Interviewer: The starting design is a nanobody against the copper chaperone CopZ from Bacillota.

Target sequence: MEKQTFIVEGMSCNHCKNAVETAVGALPGVKTAEVDLAAKQLTVEFDASILSIARIKSAIEEQGYDVA

Starting nanobody sequence: EVQLVESGGGLVQAGGSLRLFCAASGFTVSDYLMAWLRQAPGKRREWVALIDDVGEKDYAKSVKDRFTISRDNAKNTVSLQMNSLKPEDTAIYFCAKRSHTGGYNRLSWGQGTQVTVSS

This is the structural model for those sequences.
Amino acid sequence: MEKQTFIVEGMSCNHCKNAVETAVGALPGVKTAEVDLAAKQLTVEFDASILSIARIKSAIEEQGYDVA
Amino acid sequence: EVQLVESGGGLVQAGGSLRLFCAASGFTVSDYLMAWLRQAPGKRREWVALIDDVGEKDYAKSVKDRFTISRDNAKNTVSLQMNSLKPEDTAIYFCAKRSHTGGYNRLSWGQGTQVTVSS
């Protein structure tokens, strides 16, 4: 299991937090996905043998947010 | 023990409608964020709809204005009304619950119900 924090621009509300956590949490290999709205960060615990950082970034961007 | 059982799937013509149901046991659906996910053949599981613990709803762009999530607290169920169905909506649909375990949010889901939309 790896733990990675992503800086996600444009997340400003609980609605945004729910959408991002749900989209990422649905990916195969994700154990947890936690958004910190104040820090504009998403922390993901995942199995790097089956899920790449690029795939996680793609899922966030599909929700309409930019990943730094 | 938390259990989620999806039902209501089937074969439907493009442009048609279906209503999916999620029967929950071991918890009260209105206390948690509940979601519908789907997984099409050869694709990753994706989120389609959610309703949070204060009743606010959100939808993926691909299904907005066609799908409606709702919950029935008396029956402890969540449902998904799917209208104007398209062949790309063909997938296994899963009912999901967000829980907070060990300080972190995580999703769990049931076995799924198959929806097949024919052209």
């Amino acid at each position: 299991m790896e733990k990675q924090t992503f800086i996600v621009e444009g997340m400003s509300c609980n609605h945004c937090k729910n959408a991002v956590e749900t989209a990422v949490g649905a990916l195969p290999g994700v154990k947890t996905a936690e958004v910190d709205l104040a820090a504009k960060q998403l922390t993901v615990e995942f199995d790097a043998s089956i899920l790449s950082i690029a795939r996680i970034k793609s899922a966030i961007e599909e929700q309409g947010y930019d990943v730094a | 023990e938390v259990q989620l059982v999806e039902s209501g799937g089937g074969l439907v013509q493009a442009g048609g409608s279906l209503r999916l149901f999620c029967a929950a046991s071991g918890f009260t659906v209105s206390d948690y964020l509940m979601a519908w996910l789907r997984q099409a053949p050869g694709k990753r599981r994706e989120w389609v709809a959610l309703i949070d613990d204060v009743g606010e709803k959100d939808y993926a762009k691909s299904v907005k204005d066609r799908f409606t999530i709702s919950r029935d607290n008396a029956k402890n169920t969540v449902s998904l009304q799917m209208n104007s169905l398209k062949p790309e909506d063909t997938a296994i649909y899963f009912c999901a619950k967000r829980s907070h375990t060990g300080g972190y949010n995580r999703l769990s889901w049931g076995q799924g119900t198959q929806v097949t939309v024919s052209s």

Numbering runs sequentially along each chain, not by an antibody scheme. How does the nanobody sit?

Designer: These structures and outcomes are all predictions, and experiments might show something different. The nanobody lies across a target helix and a neighbouring strand. On the helix, its Leu33 and Leu50 meet target Asn18, its Asp58 hydrogen-bonds to target His15, and its Trp47 covers target Ala19, Thr22 and Ala23. From CDR3, Arg98 and Leu107 also reach the helix, while Tyr104 and Asn105 lie along the strand.

Interviewer: Each trial is compared with the reference, the best design so far. The first change is R98I. Binder Arg98 hydrogen-bonds to target Asn18 and forms a salt bridge with target Glu21.

Designer: It underperforms the start in silico, and no reliable pose emerges. Isoleucine's side chain can make neither polar contact, which is the likely cost.

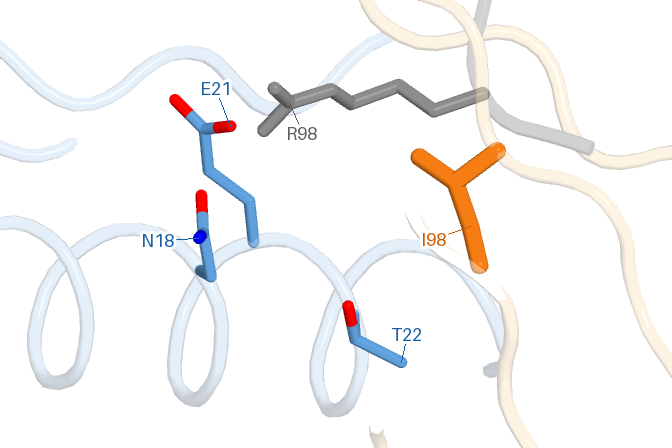
R98I, with the old side chain gray, the new one orange, and target Asn18, Glu21 and Thr22 blue. The close-ups each come from a single predicted structure, whose polar contacts are dashed; the description keeps to bonds found in a majority of the models.

Interviewer: What about L33I in CDR1, where the leucine rests against target Asn18?

Designer: This also underperforms in silico, with its placement uncertain. The two residues are equally large, but isoleucine branches nearer the backbone, so shape may be the issue.

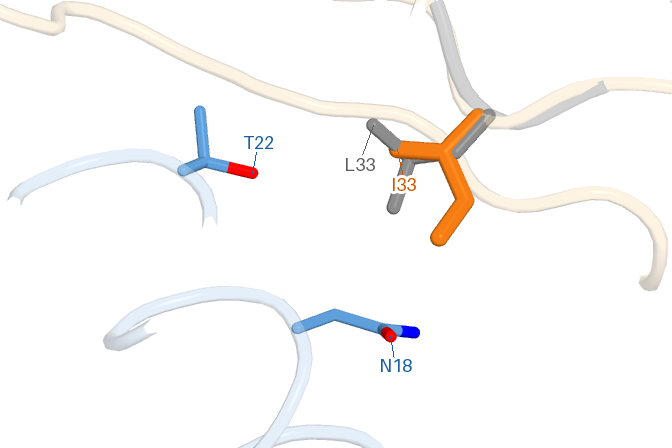
L33I beside target Asn18 and Thr22.

Interviewer: R98S puts a small polar residue where the arginine reaches target Asn18 and Glu21.

Designer: In silico, it underperforms the reference. Its contacts can't be trusted, but serine is uncharged and probably too short to replace the arginine's interactions.

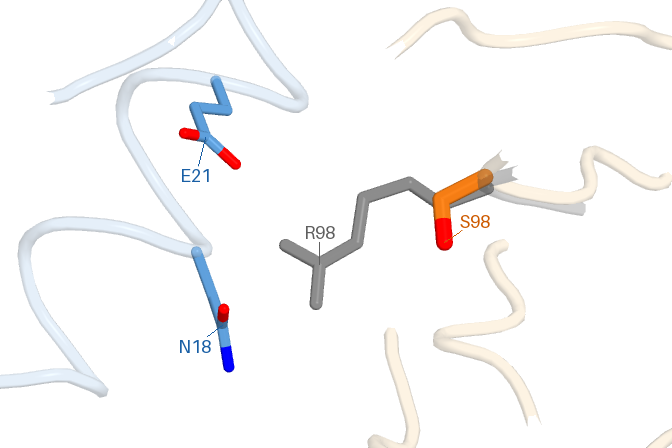
R98S with target Asn18 and Glu21.

Interviewer: How does Y104K fare? Binder Tyr104 hydrogen-bonds to target Lys3 and lies against target Thr32 and Glu34.

Designer: It outperforms the start in silico and becomes the reference. The lysine keeps contact with target Thr32 and forms a salt bridge with target Glu45, while binder Leu107 gains contact with target Ala26. The new charge sits near target Lys3, but attraction to nearby glutamates plausibly outweighs that repulsion.

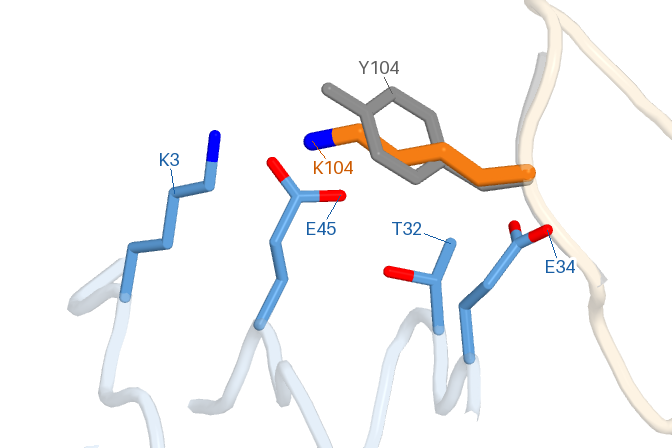
Y104K among target Lys3, Thr32, Glu34 and Glu45.

Interviewer: With Y104K carried forward, L33I comes up again, replacing the leucine against target Asn18.

Designer: Here it underperforms by a wide margin in silico, again without a dependable pose. A loss in both backgrounds suggests that this spot prefers leucine's shape.

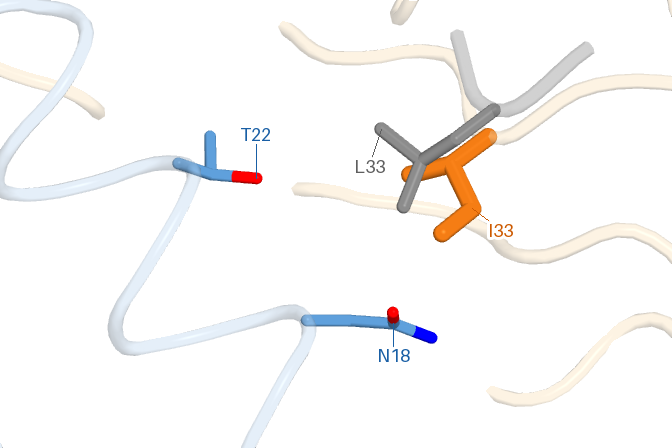
L33I near target Asn18 and Thr22.

Interviewer: In CDR2, Leu50 also touches target Asn18. What does L50Y do?

Designer: The variant underperforms in silico, and its position on the target is unresolved. A long, rigid aromatic side chain may not fit so close to the helix.

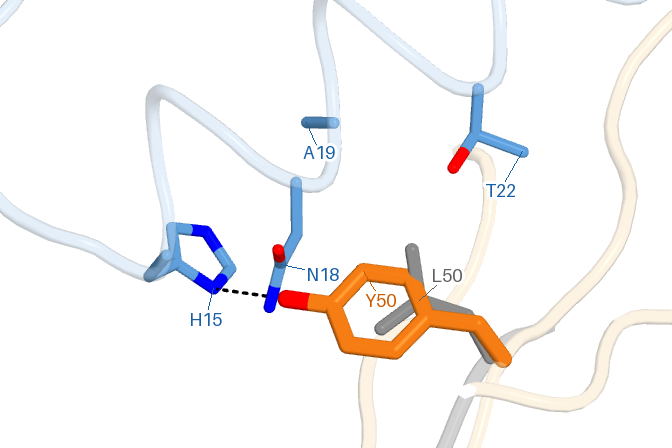
L50Y facing target His15, Asn18, Ala19 and Thr22.

Interviewer: Next is N105Y. Binder Asn105 touches and hydrogen-bonds to target Glu21, and its backbone hydrogen-bonds to target Ala33 and Glu34.

Designer: Tyrosine underperforms in silico. There is no trustworthy pose to inspect, but its bulk could push the loop off the strand and break those backbone bonds.

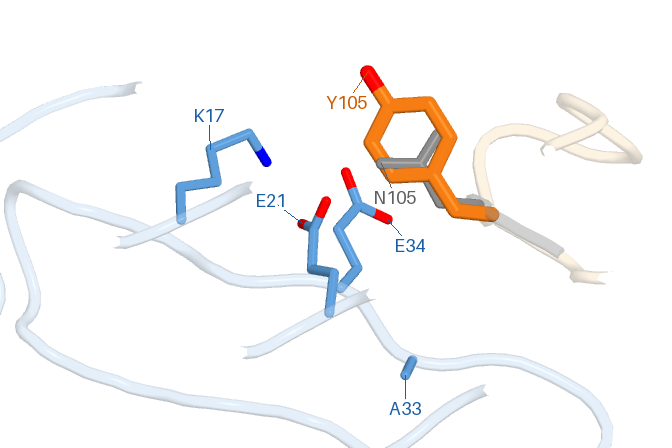
N105Y with target Lys17, Glu21, Ala33 and Glu34.

Interviewer: And N105P, replacing that same asparagine against target Glu21, Ala33 and Glu34?

Designer: Proline outperforms the reference in silico and is kept alongside Y104K. It gives up the hydrogen bonds to target Glu21 and Glu34, but nestles against all three residues and preserves the backbone bond with target Ala33. Its ring restricts the backbone, which may hold the loop in a shape that suits the strand.

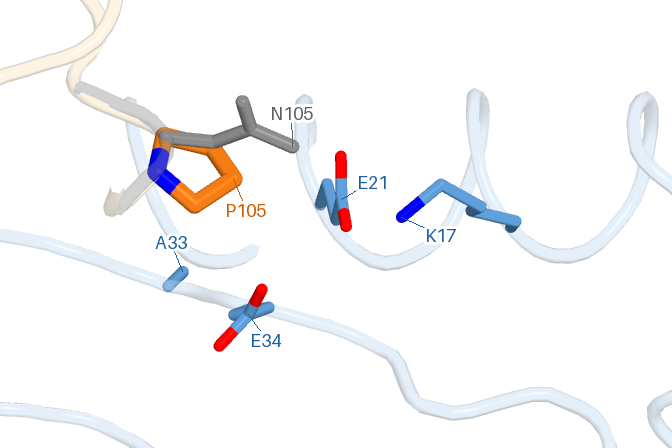
N105P beside target Lys17, Glu21, Ala33 and Glu34.

Interviewer: P105S then exchanges that ring, lying on target Glu21, Ala33 and Glu34, for serine.

Designer: It underperforms in silico. Serine hydrogen-bonds with target Ala33 and, through its backbone, target Glu34, but loses the close packing. Elsewhere, binder Lys104 gains a salt bridge to target Glu45 and binder Asp52 loses a hydrogen bond to target Asn18. Proline's fit and stiffness seem to matter more than the extra polar contacts.

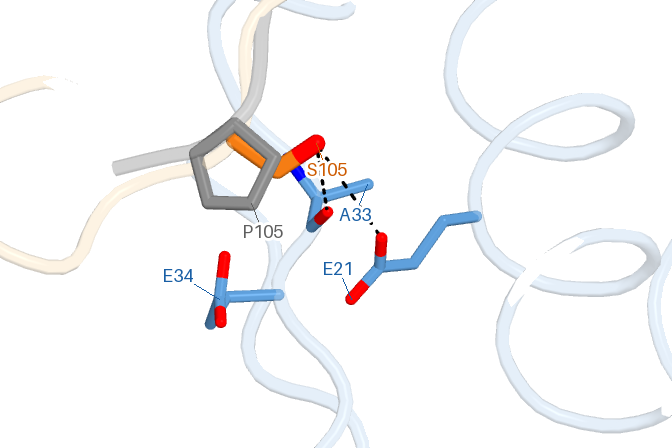
P105S with target Glu21, Ala33 and Glu34.

Interviewer: What happens with K104L? In the current reference, binder Lys104 touches target Thr32, and its salt bridge is with target Glu34.

Designer: Leucine underperforms heavily in silico. It still touches target Thr32, but the salt bridge is gone, and binder Pro105 loses contact with target Glu21. That points to positive charge as the useful feature here.

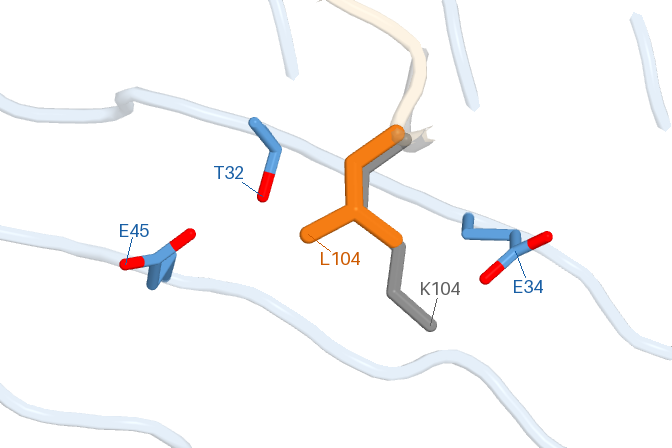
K104L near target Thr32, Glu34 and Glu45.

Interviewer: Binder Ala35 only grazes target Thr22. How does A35Q do?

Designer: In silico it underperforms by a long way, with no reliable placement. The space around the alanine may be too tight for glutamine.

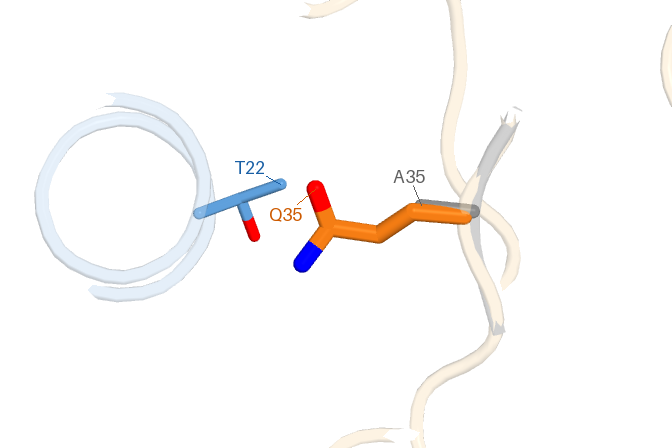
A35Q laid onto the earlier design's pose, with target Thr22.

Interviewer: D52N removes a charge from CDR2, where Asp52 hydrogen-bonds to target Asn18 in the reference.

Designer: That change underperforms in silico. The new asparagine only brushes target Asn18, although binder Arg106 gains contact with target Lys31. The carboxylate was probably the better acceptor for the target's amide.

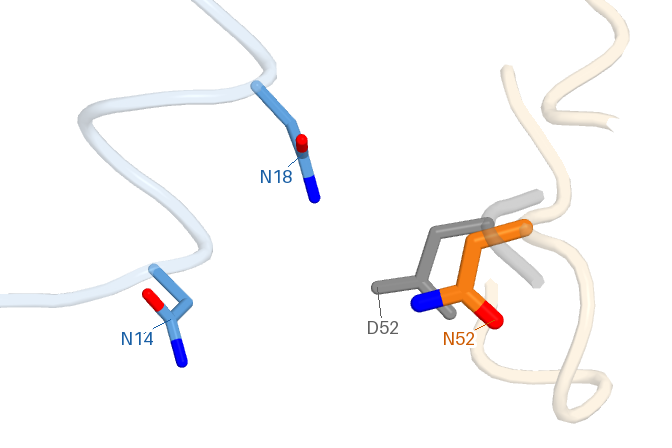
D52N beside target Asn14 and Asn18.

Interviewer: L33Y puts an aromatic ring in place of the leucine on target Asn18.

Designer: It greatly underperforms the reference in silico, and its pose is uncertain. Together with the isoleucine results, this suggests a site sensitive to both size and branching.

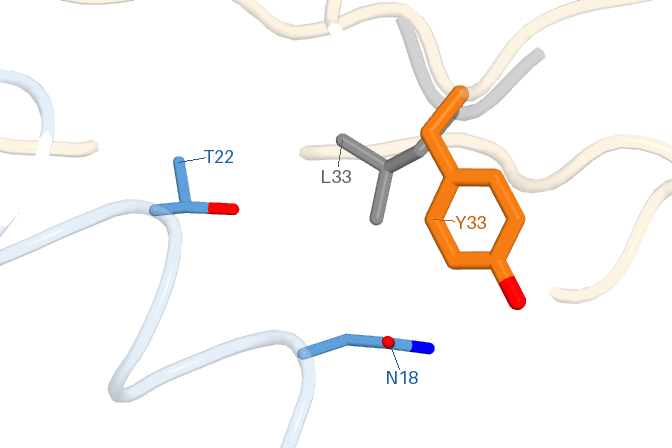
L33Y with target Asn18 and Thr22.

Interviewer: And R98Y, at the arginine that engages target Asn18 and Glu21?

Designer: Tyrosine underperforms sharply in silico and yields no credible pose. All three replacements here remove the positive charge, so pairing with target Glu21 is likely important.

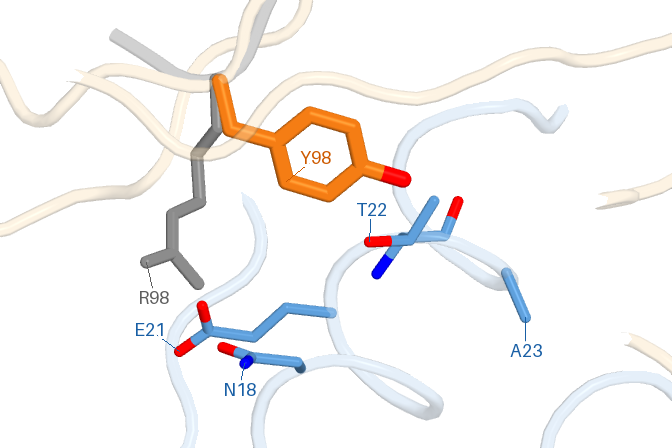
R98Y laid onto the earlier design's pose, with target Asn18, Glu21, Thr22 and Ala23.

Interviewer: Binder Leu107 lies over target Thr22, Gly25 and Ala26. What comes of L107T?

Designer: By a large margin, it underperforms in silico, and its contacts can't be assigned. Those small target residues leave a shallow patch that leucine can cover, whereas threonine is probably too short and polar.

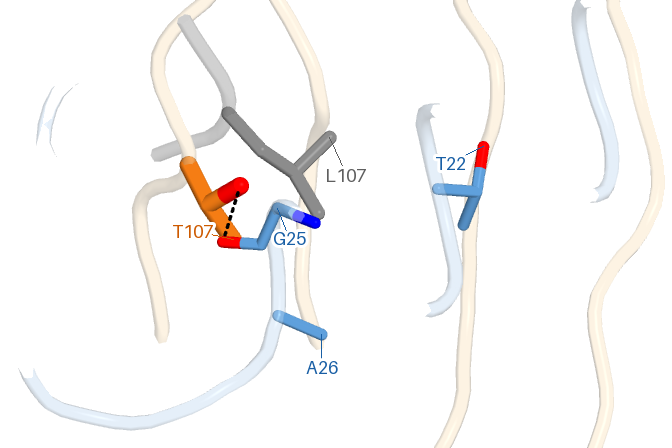
L107T over target Thr22, Gly25 and Ala26.

Interviewer: L50I shifts the branch point of the CDR2 leucine that meets target Asn18.

Designer: This outperforms the reference in silico and is carried forward with Y104K and N105P. Isoleucine touches target Thr22 as well as Asn18. Binder Trp47 gains a hydrogen bond to the backbone of target Ala19, and binder Arg106 meets target Lys31, though binder Asp52 loses its bond to target Asn18. The new shape may seat the helix more snugly without adding bulk.

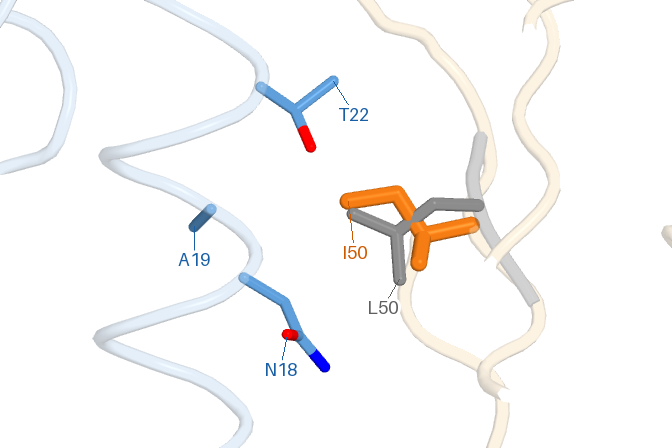
L50I facing target Asn18, Ala19 and Thr22.

Interviewer: What about P105G, at the proline against target Glu21, Ala33 and Glu34?

Designer: Glycine underperforms severely in silico. It merely skims target Lys31, Thr32 and Ala33, and the backbone bond disappears. Binder Arg98 also loses its hydrogen bond to target Asn18, and binder Lys104 shifts from target Thr32 to Glu34. The added flexibility may unsettle much of CDR3.

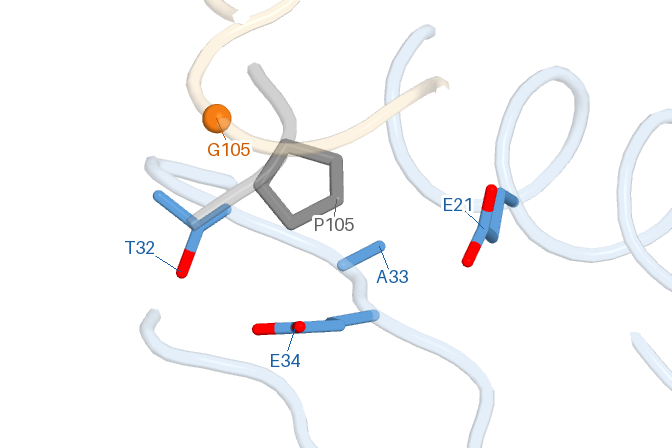
P105G with target Glu21, Thr32, Ala33 and Glu34.

Interviewer: A35L places a larger hydrophobic side chain where the alanine just reaches target Thr22.

Designer: In silico, it underperforms greatly, with no dependable pose. Since polar glutamine and nonpolar leucine both fare badly, size is the likelier problem.

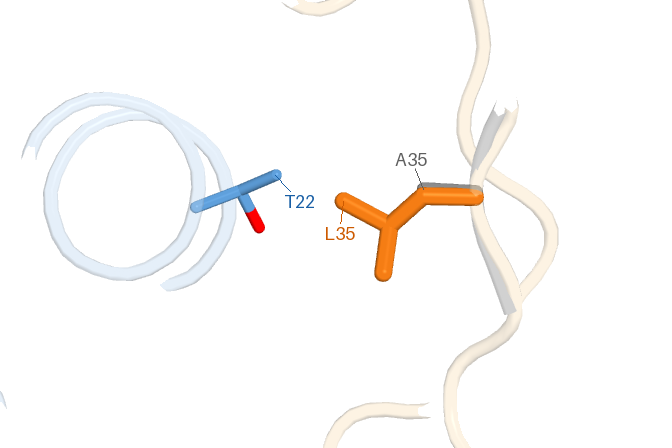
A35L laid onto the earlier design's pose, with target Thr22.

Interviewer: P105F offers a different ring where proline contacts target Glu21, Ala33 and Glu34.

Designer: Phenylalanine underperforms by a wide margin in silico and can't be placed reliably. Like tyrosine, it may crowd the strand, and it lacks proline's hold on the backbone.

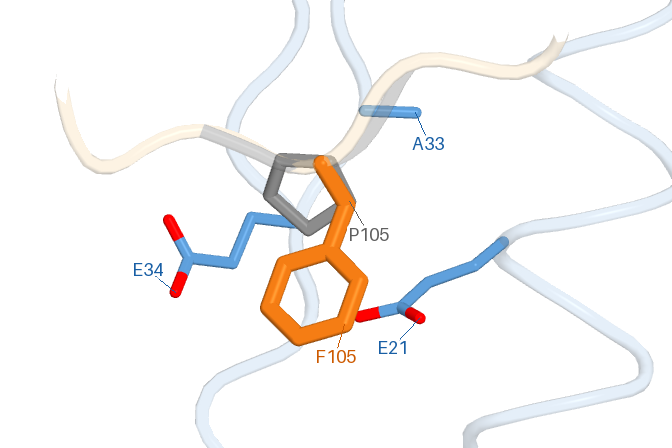
P105F beside target Glu21, Ala33 and Glu34.

Interviewer: Which design ranks highest overall?

Designer: The one carrying L50I, Y104K and N105P. It far outperforms the start in silico, and its interface is predicted with moderate confidence.

Its sequence is: EVQLVESGGGLVQAGGSLRLFCAASGFTVSDYLMAWLRQAPGKRREWVAIIDDVGEKDYAKSVKDRFTISRDNAKNTVSLQMNSLKPEDTAIYFCAKRSHTGGKPRLSWGQGTQVTVSS

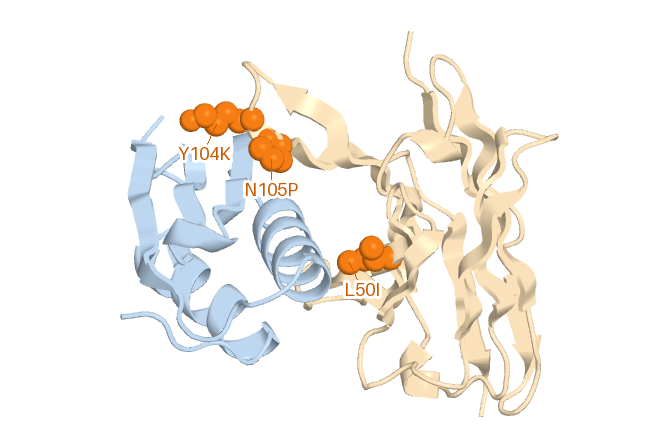
The final complex, with the target pale blue, the binder pale orange and the side chains that differ from the start as orange spheres.

Interviewer: So what does this target want from a binder?

Designer: Along the target helix, the predictions favor hydrophobic side chains of particular shapes: binder Leu33 and Ile50 around target Asn18, binder Trp47 over target Ala19, Thr22 and Ala23, and binder Leu107 over target Thr22, Gly25 and Ala26. The case for the tryptophan rests on contacts alone, since no trial changes it. They also favor binder Arg98, long and positive enough to engage target Asn18 and Glu21 together.

At the strand, they favor a compact, rigid proline at binder position 105, with its backbone bonded to target Ala33, and lysine at binder position 104. That lysine's salt bridge varies between poses and is absent from the final one, so its benefit may come from a general attraction to the acidic surroundings.

In the binder, the predictions argue against aromatics at 33, 50, 98 or 105, isoleucine at 33, larger residues at 35, a more flexible residue at 105, a short polar one at 107, and removing the charge at 52, 98 or 104.